Computed effects of point mutations in a 63-residue minibinder against an Rv3235 family protein from Arthrobacter

The target is an Rv3235 family protein from Arthrobacter, and the sequence used here may represent only one of its domains. The binder is a 63-residue helical minibinder. Both the structures and the outcomes below were computed, not measured, so they are best read as likely but untested predictions. Mutants were built one after another, each on the best design so far, called the template. A mutant that outperformed the template replaced it; otherwise the template was kept.

Target sequence: MSQLKGQVHRLVQAIMEALNGSRPLQQLSRWMEPELFASLQLRRALVQESQEHFGRSRPSPYADAHVQSVHAQCPTSQIVEATAVVRCRKRTRAVAIRMEARRTSWIVTALEIG

Starting binder sequence: DDPLTENQKEGFKKLLRKQAKILKEEGSSEAKLHIKTILLVARDFGGKEAAEELFKTVEKVLA

In the starting model, the binder lay across a target surface formed by a helical stretch from Glu35 to Phe54, a loop containing Arg58, Pro61 and Tyr62, and a strand carrying Arg91 and Arg93. The surface thus combines greasy patches, notably Leu42, Leu46 and Phe54, with a cluster of positive charge. The binder's N-terminal loop ran past target Arg58 and Lys90, where binder Asp2 formed a salt bridge with Lys90 and the backbone of Pro3 hydrogen-bonded to Arg58. From the first binder helix, Asn7, Gln8, Phe12 and Leu15 lay against target Phe54. The second helix supplied most of the remaining interface: His34, Thr37, Ile38 and Val41 covered target Leu42, Arg43, Leu46 and Val47, Asp44 formed salt bridges with target Arg43 and Arg93, and Phe45 sat among Val47, Ser50, Gln51, Arg58 and Pro61.

The first mutant combined L40A + F45L, both in the second helix. Leu40 had made only slight contact with target Arg43, whereas Phe45 had filled a broad site between Val47 and Pro61 and hydrogen-bonded through its backbone to Arg58. The double mutant outperformed the starting design in silico and became the template. Ala40 still only grazed target Arg43, and Leu45 kept a smaller footprint on Ser50 and Pro61. Elsewhere, Asp2 exchanged its salt bridge with Lys90 for one with Arg58, and Phe12 reached Leu46. Smaller side chains may have let the helix settle more closely, but the two mutations were not separated.

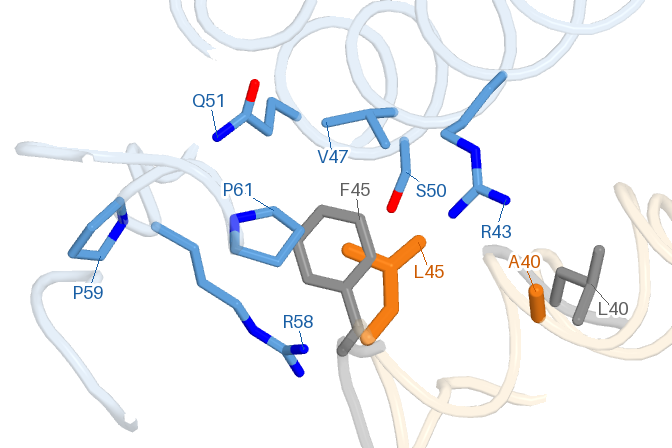
Close-up of mutations F45L and L40A, with the old side chains in gray, the new ones in orange and target residues Arg43, Val47, Ser50, Gln51, Arg58, Pro59 and Pro61 in blue. Only one of the repeated predictions is pictured each time, with dashes for its possible hydrogen bonds; the text follows the consensus of the predictions, so the two can differ.

Position 40 was then changed again with A40K, replacing the small alanine that brushed target Arg43. Predicted binding was much weaker, and the template was kept. The new lysine did form a salt bridge with target Glu112, so a gained charge pair was evidently not enough. One plausible reason is that a long, positively charged side chain fits poorly beside target Arg43.

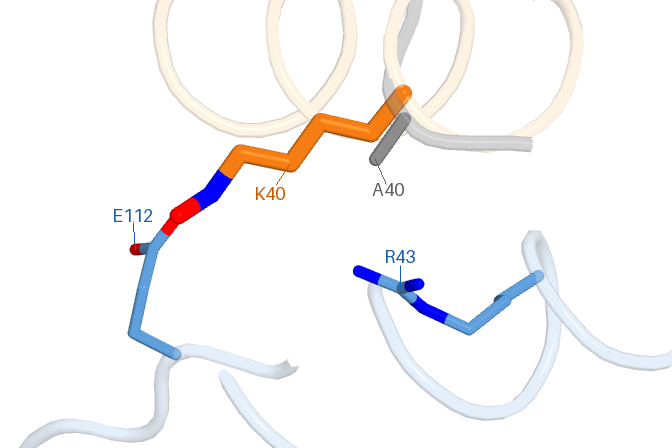
Close-up of mutation A40K, with target residues Arg43 and Glu112.

The next mutant carried K36A + R43F. In the template, binder Lys36 formed a salt bridge with target Glu112, while binder Arg43 lay close to target Arg91, a pairing of like charges. The mutant underperformed the template by a large margin in silico, and the template stayed in place. Neither Ala36 nor Phe43 held a lasting contact with the target, and binder Asp44 lost its salt bridge with target Arg43. The phenylalanine may simply have added a greasy ring without a partner, but the contacts do not show which mutation was responsible.

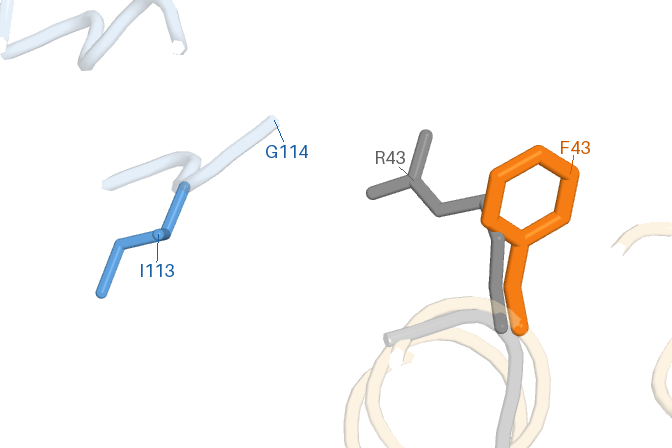
Close-up of mutation R43F, with target residues Ile113 and Gly114.

D44F addressed the most highly charged contact of the second helix. Asp44 formed salt bridges with target Arg43, Arg91 and Arg93, hydrogen-bonded to Tyr62 and lay against Pro61. Computed binding went down sharply, and the template was retained. The model no longer placed the binder on the target with any confidence, so no new contacts can be described. The likely reason is charge: phenylalanine cannot form salt bridges with a group of arginines.

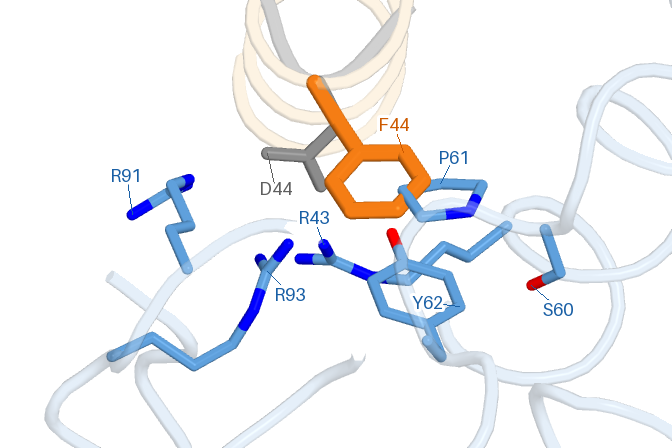
Close-up of mutation D44F, laid onto the earlier design's pose, with target residues Arg43, Ser60, Pro61, Tyr62, Arg91 and Arg93.

L33H replaced a leucine near the start of the second helix, where it covered target Glu35, Leu36 and Ser39. Far weaker binding was predicted for this mutant, and the template did not change. His33 made no lasting contact with the target, and the salt bridge between binder Lys36 and target Glu112 also disappeared. Histidine is more polar than leucine, which probably makes it a poor substitute against Leu36.

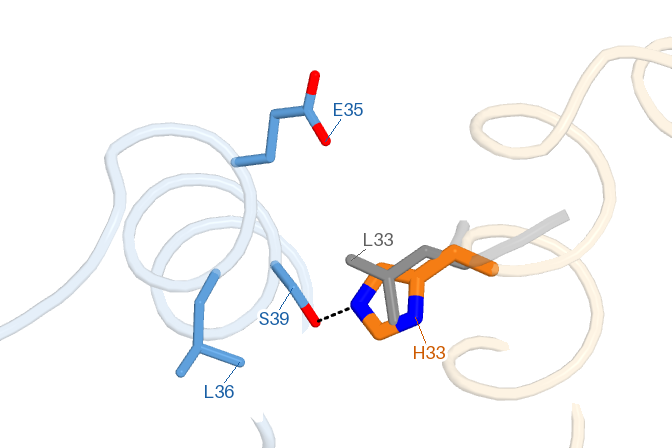
Close-up of mutation L33H, with target residues Glu35, Leu36 and Ser39.

P3S was made in the N-terminal loop. Although the backbone of Pro3 had bonded to target Arg58 in the starting design, in the template this residue had no lasting contact. The mutant outperformed the template in silico and replaced it. The backbone of Ser3 now hydrogen-bonded to Arg58, Asp2 regained its salt bridge with Lys90, and Thr5 came to rest on Phe54. Two salt bridges were lost, Lys36 with target Glu112 and Asp44 with target Arg43. Serine constrains the chain less than proline does, which may have helped the loop to settle.

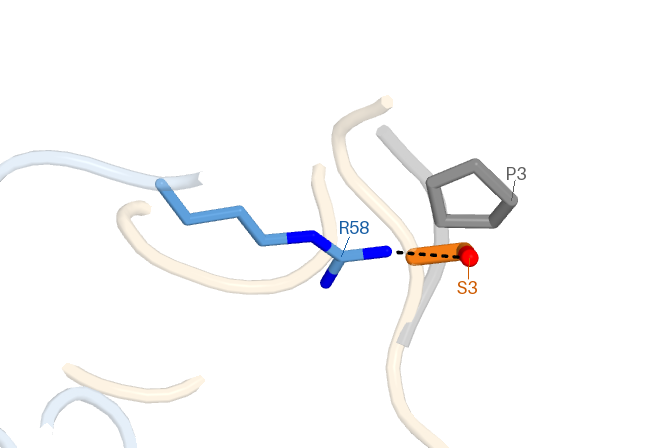
Close-up of mutation P3S, with target residue Arg58.

H34F came next, at a position where the histidine rested on target Leu42 alone. Predicted binding was stronger, and this mutant became the new template. Phe34 spread over Ala38, Ser39 and Leu42, and Asp2 additionally lay against Arg58, while Thr37 gave up its contact with Leu42. A large aromatic side chain probably suits this mostly apolar stretch of target helix better than histidine does.

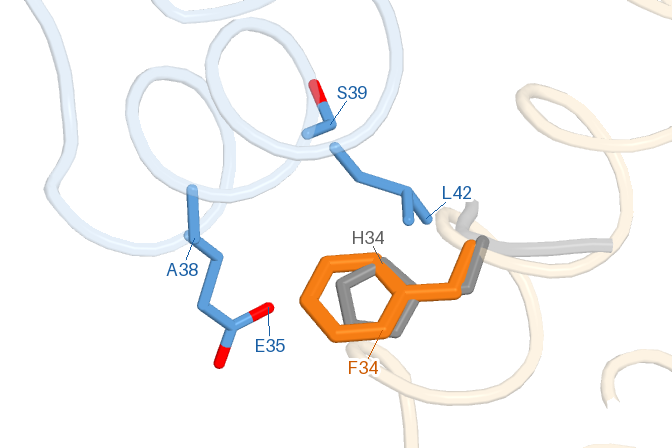
Close-up of mutation H34F, with target residues Glu35, Ala38, Ser39 and Leu42.

F55K lay in the third helix, where Phe55 had no lasting contact with the target. Computed binding was essentially unchanged, and the template was kept. Lys55 did not touch the target either, which fits a position outside the interface.

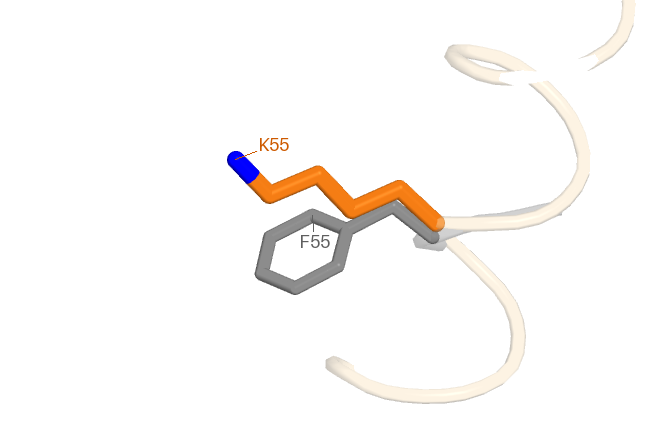
Close-up of mutation F55K, with no target residue close enough to be drawn.

D2Y removed the acidic residue of the N-terminal loop, which formed salt bridges with target Arg58 and Lys90 and also lay against Arg58. The mutant performed on a par with the template in silico, so the template stayed. Tyr2 lay against both Arg58 and Lys90. Contact between an aromatic ring and these two positively charged side chains may have made up for the lost salt bridges.

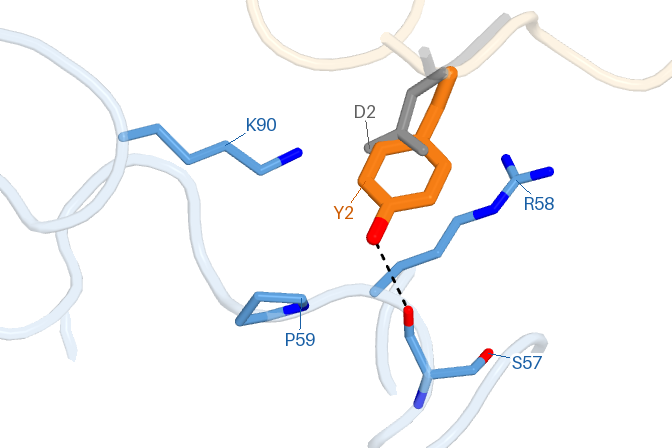
Close-up of mutation D2Y, with target residues Ser57, Arg58, Pro59 and Lys90.

V41D placed a negative charge in the middle of the second helix, where Val41 had covered target Arg43 and Leu46. Predicted binding was far weaker, and the template was unchanged. The binder could no longer be positioned reliably. Asp41 might have been expected to pair with target Arg43, but a charged group is probably unwelcome so close to Leu46.

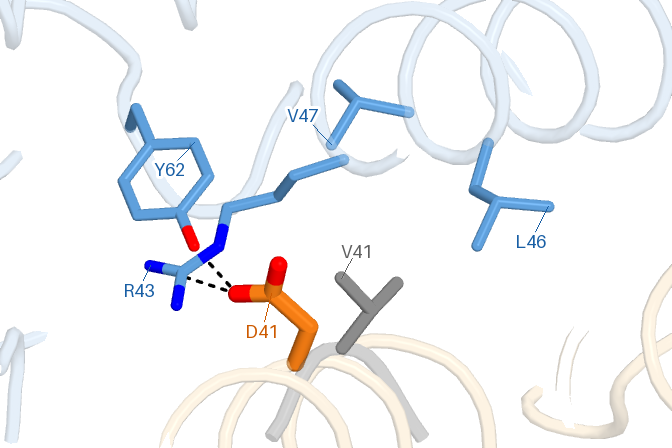
Close-up of mutation V41D, with target residues Arg43, Leu46, Val47 and Tyr62.

The double mutant L15M + L45A altered one leucine in each of the first two helices. Leu15 made only marginal contact with target Leu46, while Leu45 lay on Ser50 and Pro61. In silico, the mutant underperformed the template severely, and the template was kept. No dependable placement on the target remained. Alanine is smaller than leucine and would cover less of Ser50 and Pro61, which may have contributed, although the effects of the two mutations cannot be told apart.

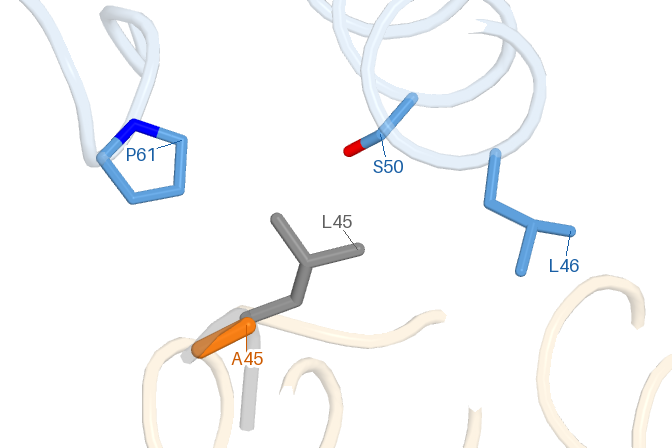
Close-up of mutation L45A, laid onto the earlier design's pose, with target residues Leu46, Ser50 and Pro61.

T5M + L45T returned to position 45 together with a change in the loop. Thr5 had rested on target Phe54, and Leu45 on Ser50 and Pro61. Computed binding again fell steeply, and the template held. As the model gave no reliable pose, the new contacts are unknown. Threonine is smaller and more polar than leucine, which may have weakened this site, but T5M could equally have played a part.

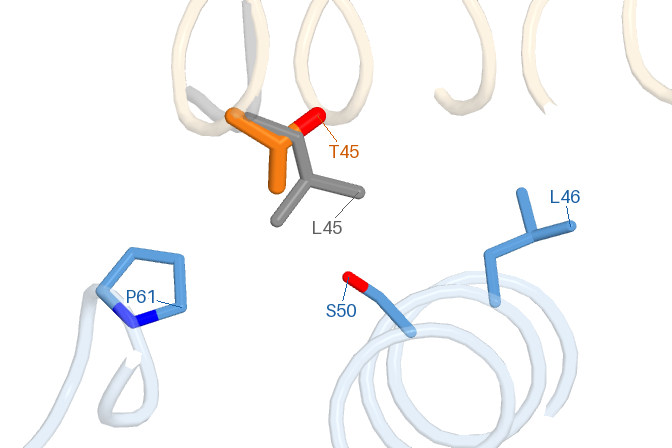
Close-up of mutation L45T, laid onto the earlier design's pose, with target residues Leu46, Ser50 and Pro61.

F34V revisited position 34, where the phenylalanine covered target Ala38, Ser39 and Leu42. Predicted binding was plainly weaker, and the template was retained. Val34 only skimmed Leu42. Thr37 moved onto Leu42 and Asp44 onto Tyr62, but Ile38 lost its hold on Leu42 and Asp2 its contact with Arg58. Valine is apolar but much smaller than phenylalanine, so size seems to matter here as well as greasiness.

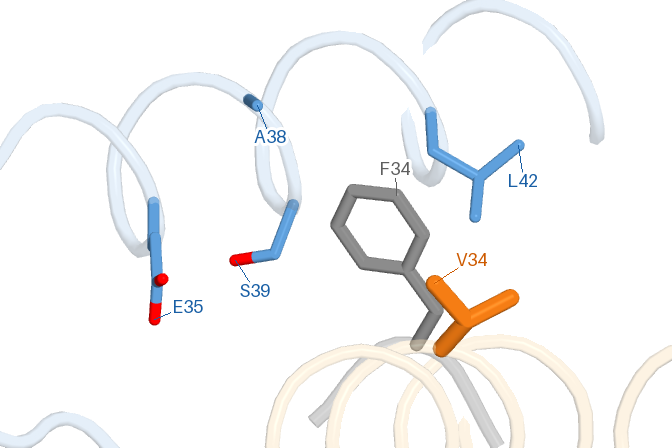
Close-up of mutation F34V, with target residues Glu35, Ala38, Ser39 and Leu42.

F12R + D44E joined a change in the first helix to one in the second. Phe12 lay against target Leu46; Asp44 paired with Arg91 and Arg93, hydrogen-bonded to Tyr62 and touched Pro61. The result was a large drop in computed binding, and the template remained. The binder lost any well-defined position on the target. Exchanging an aromatic ring for a positive charge beside Leu46 is a plausible cause, but this mutant alone does not isolate it.

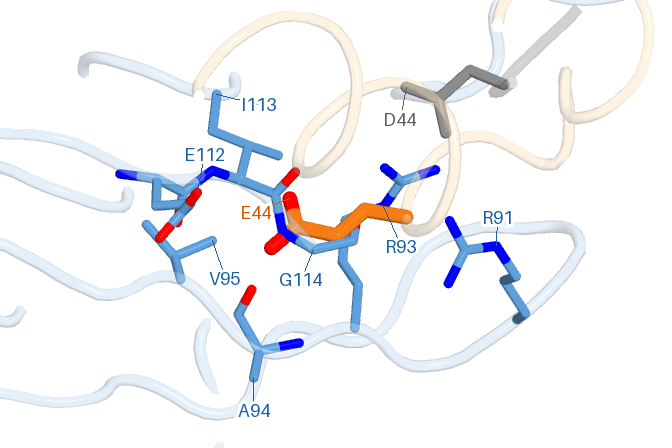
Close-up of mutation D44E, laid onto the earlier design's pose, with target residues Arg91, Arg93, Ala94, Val95, Glu112, Ile113 and Gly114.

V41E tested the other acidic residue at position 41, again in place of the valine covering target Arg43 and Leu46. The mutant fell far short of the template in silico, and the template was kept. Its pose could not be assigned with confidence. As with aspartate, the negative charge probably suits the neighborhood of Leu46 badly, despite the nearby arginine.

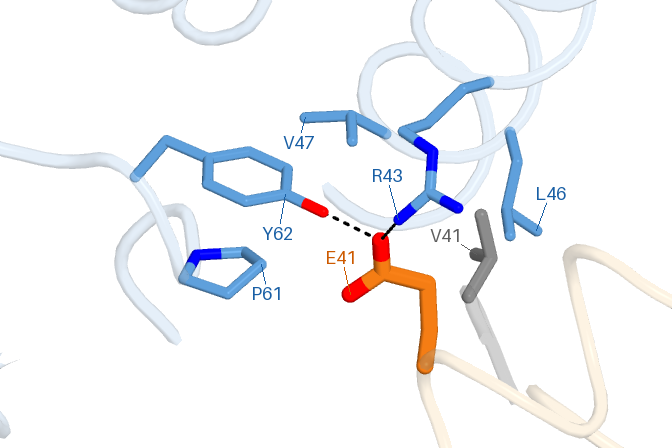
Close-up of mutation V41E, with target residues Arg43, Leu46, Val47, Pro61 and Tyr62.

D44E was then examined by itself, against the same Asp44 contacts with Pro61, Tyr62, Arg91 and Arg93. Computed binding showed no real change, and the template stayed. Glu44 kept both salt bridges and the contact with Pro61 but lost the hydrogen bond to Tyr62. Asp2 also lost its contacts with Arg58, and Leu45 its contact with Ser50. The retained negative charge probably explains the tolerance. It follows that D44E alone does not account for the collapse seen when it was paired with F12R.

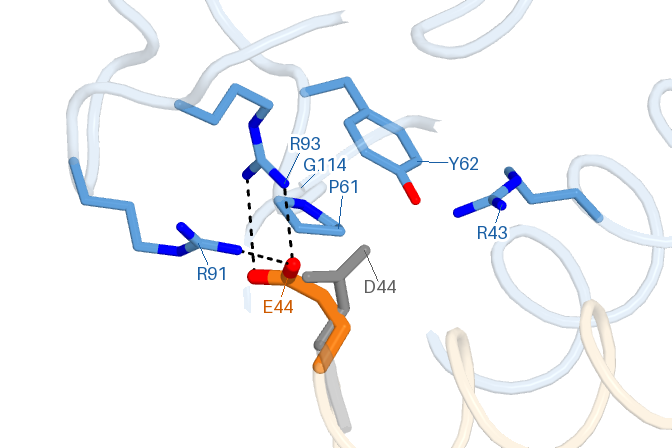
Close-up of mutation D44E, with target residues Arg43, Pro61, Tyr62, Arg91, Arg93 and Gly114.

S29Y + I38Y introduced two tyrosines into the second helix. Ser29 had scarcely met target Glu35, while Ile38 lay against Leu42. Much weaker binding was predicted, and the template did not change. The complex had no trustworthy pose. The bulkier, more polar tyrosine may fit badly at position 38, but the separate contributions remain unknown.

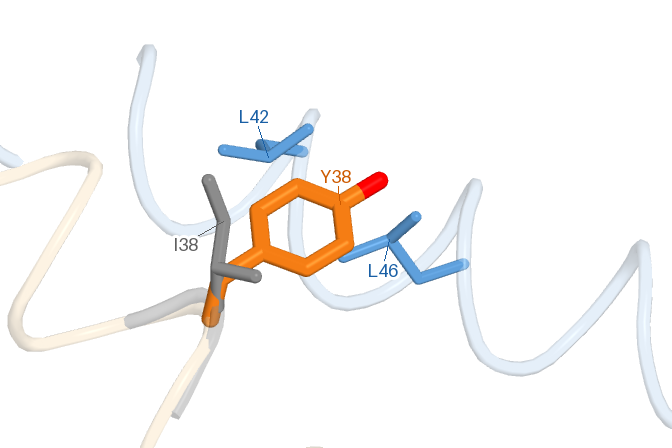
Close-up of mutation I38Y, laid onto the earlier design's pose, with target residues Leu42 and Leu46.

D44E + L45F changed two neighboring residues, Asp44 with its contacts to Pro61, Tyr62, Arg91 and Arg93, and Leu45 on Ser50 and Pro61. The double mutant greatly underperformed the template in silico, and the template was kept. Once more, the binder could not be placed confidently. Because D44E alone was neutral, suspicion falls on the bulk of Phe45, or on the two mutations acting together.

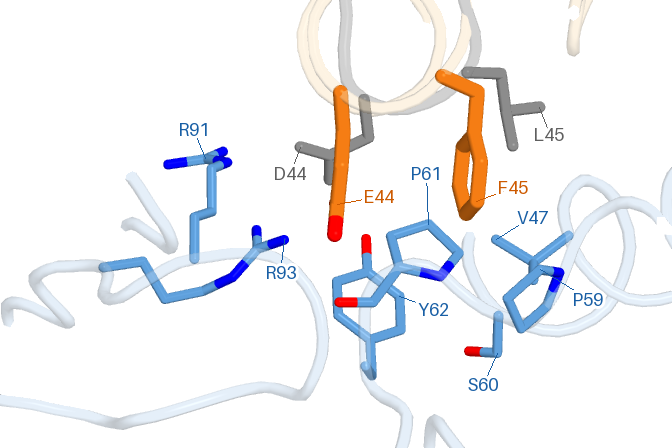
Close-up of mutations D44E and L45F, laid onto the earlier design's pose, with target residues Val47, Pro59, Ser60, Pro61, Tyr62, Arg91 and Arg93.

D2E lengthened the acidic side chain in the N-terminal loop, where Asp2 paired with target Arg58 and Lys90. Predicted binding was about the same, and the template was retained. Glu2 kept no lasting contact with the target, so the salt bridges seen in the template appear to add little to the computed result.

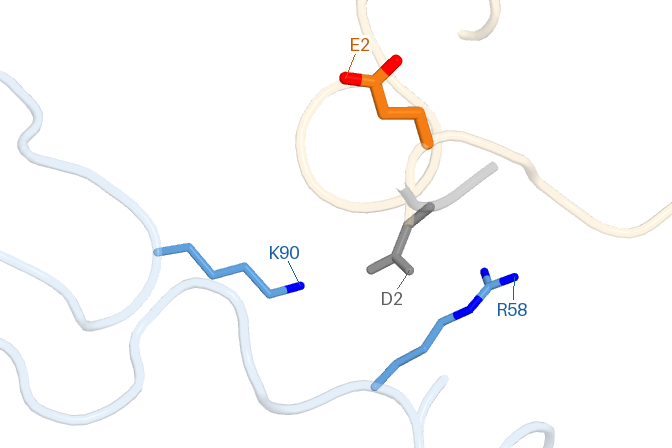
Close-up of mutation D2E, with target residues Arg58 and Lys90.

The best design was therefore the H34F mutant, which differed from the starting design by P3S, H34F, L40A and F45L. It outperformed the starting design by a large margin in silico, and its predicted interface was confident.

Final binder sequence: DDSLTENQKEGFKKLLRKQAKILKEEGSSEAKLFIKTILAVARDLGGKEAAEELFKTVEKVLA

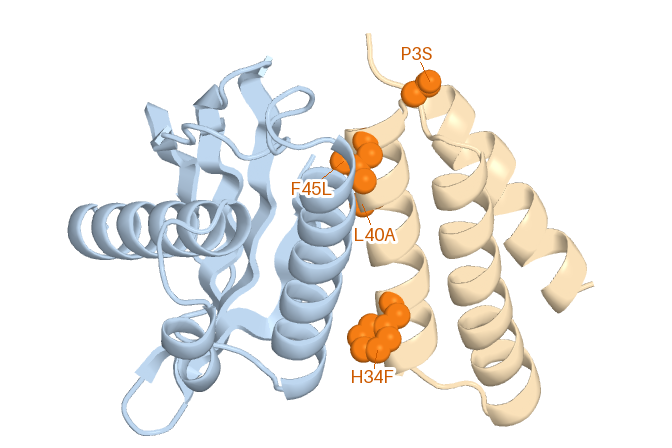
The whole final complex, with the target in pale blue, the binder in pale orange and the side chains that differ from the starting design as orange spheres.

Taken together, the predictions favor a binder whose second helix presents an apolar face to target residues Leu36 to Leu46, with a negative charge near its end. Position 33 favors leucine over histidine, and position 34 a large aromatic side chain, since both histidine and valine did less well. Position 41 favors valine, and both acidic residues there are best avoided. Position 44 needs a negative charge for target Arg91 and Arg93: aspartate and glutamate performed alike, whereas phenylalanine did not serve.

Leucine looks best at position 45, although alanine, threonine and phenylalanine were each tested there only alongside another mutation. Position 40 favors alanine over lysine; its advantage over leucine was seen only together with F45L. In the loop, serine is favored over proline at position 3, while position 2 tolerated aspartate, glutamate and tyrosine. Position 55, away from the target, accepted lysine. Phe12 and Ile38 are prudently kept, since the double mutants that changed them fared badly, but their individual importance is unproven. In general, the predictions warn against placing charge beside Leu46, and against assuming that one new salt bridge will compensate for a poor fit.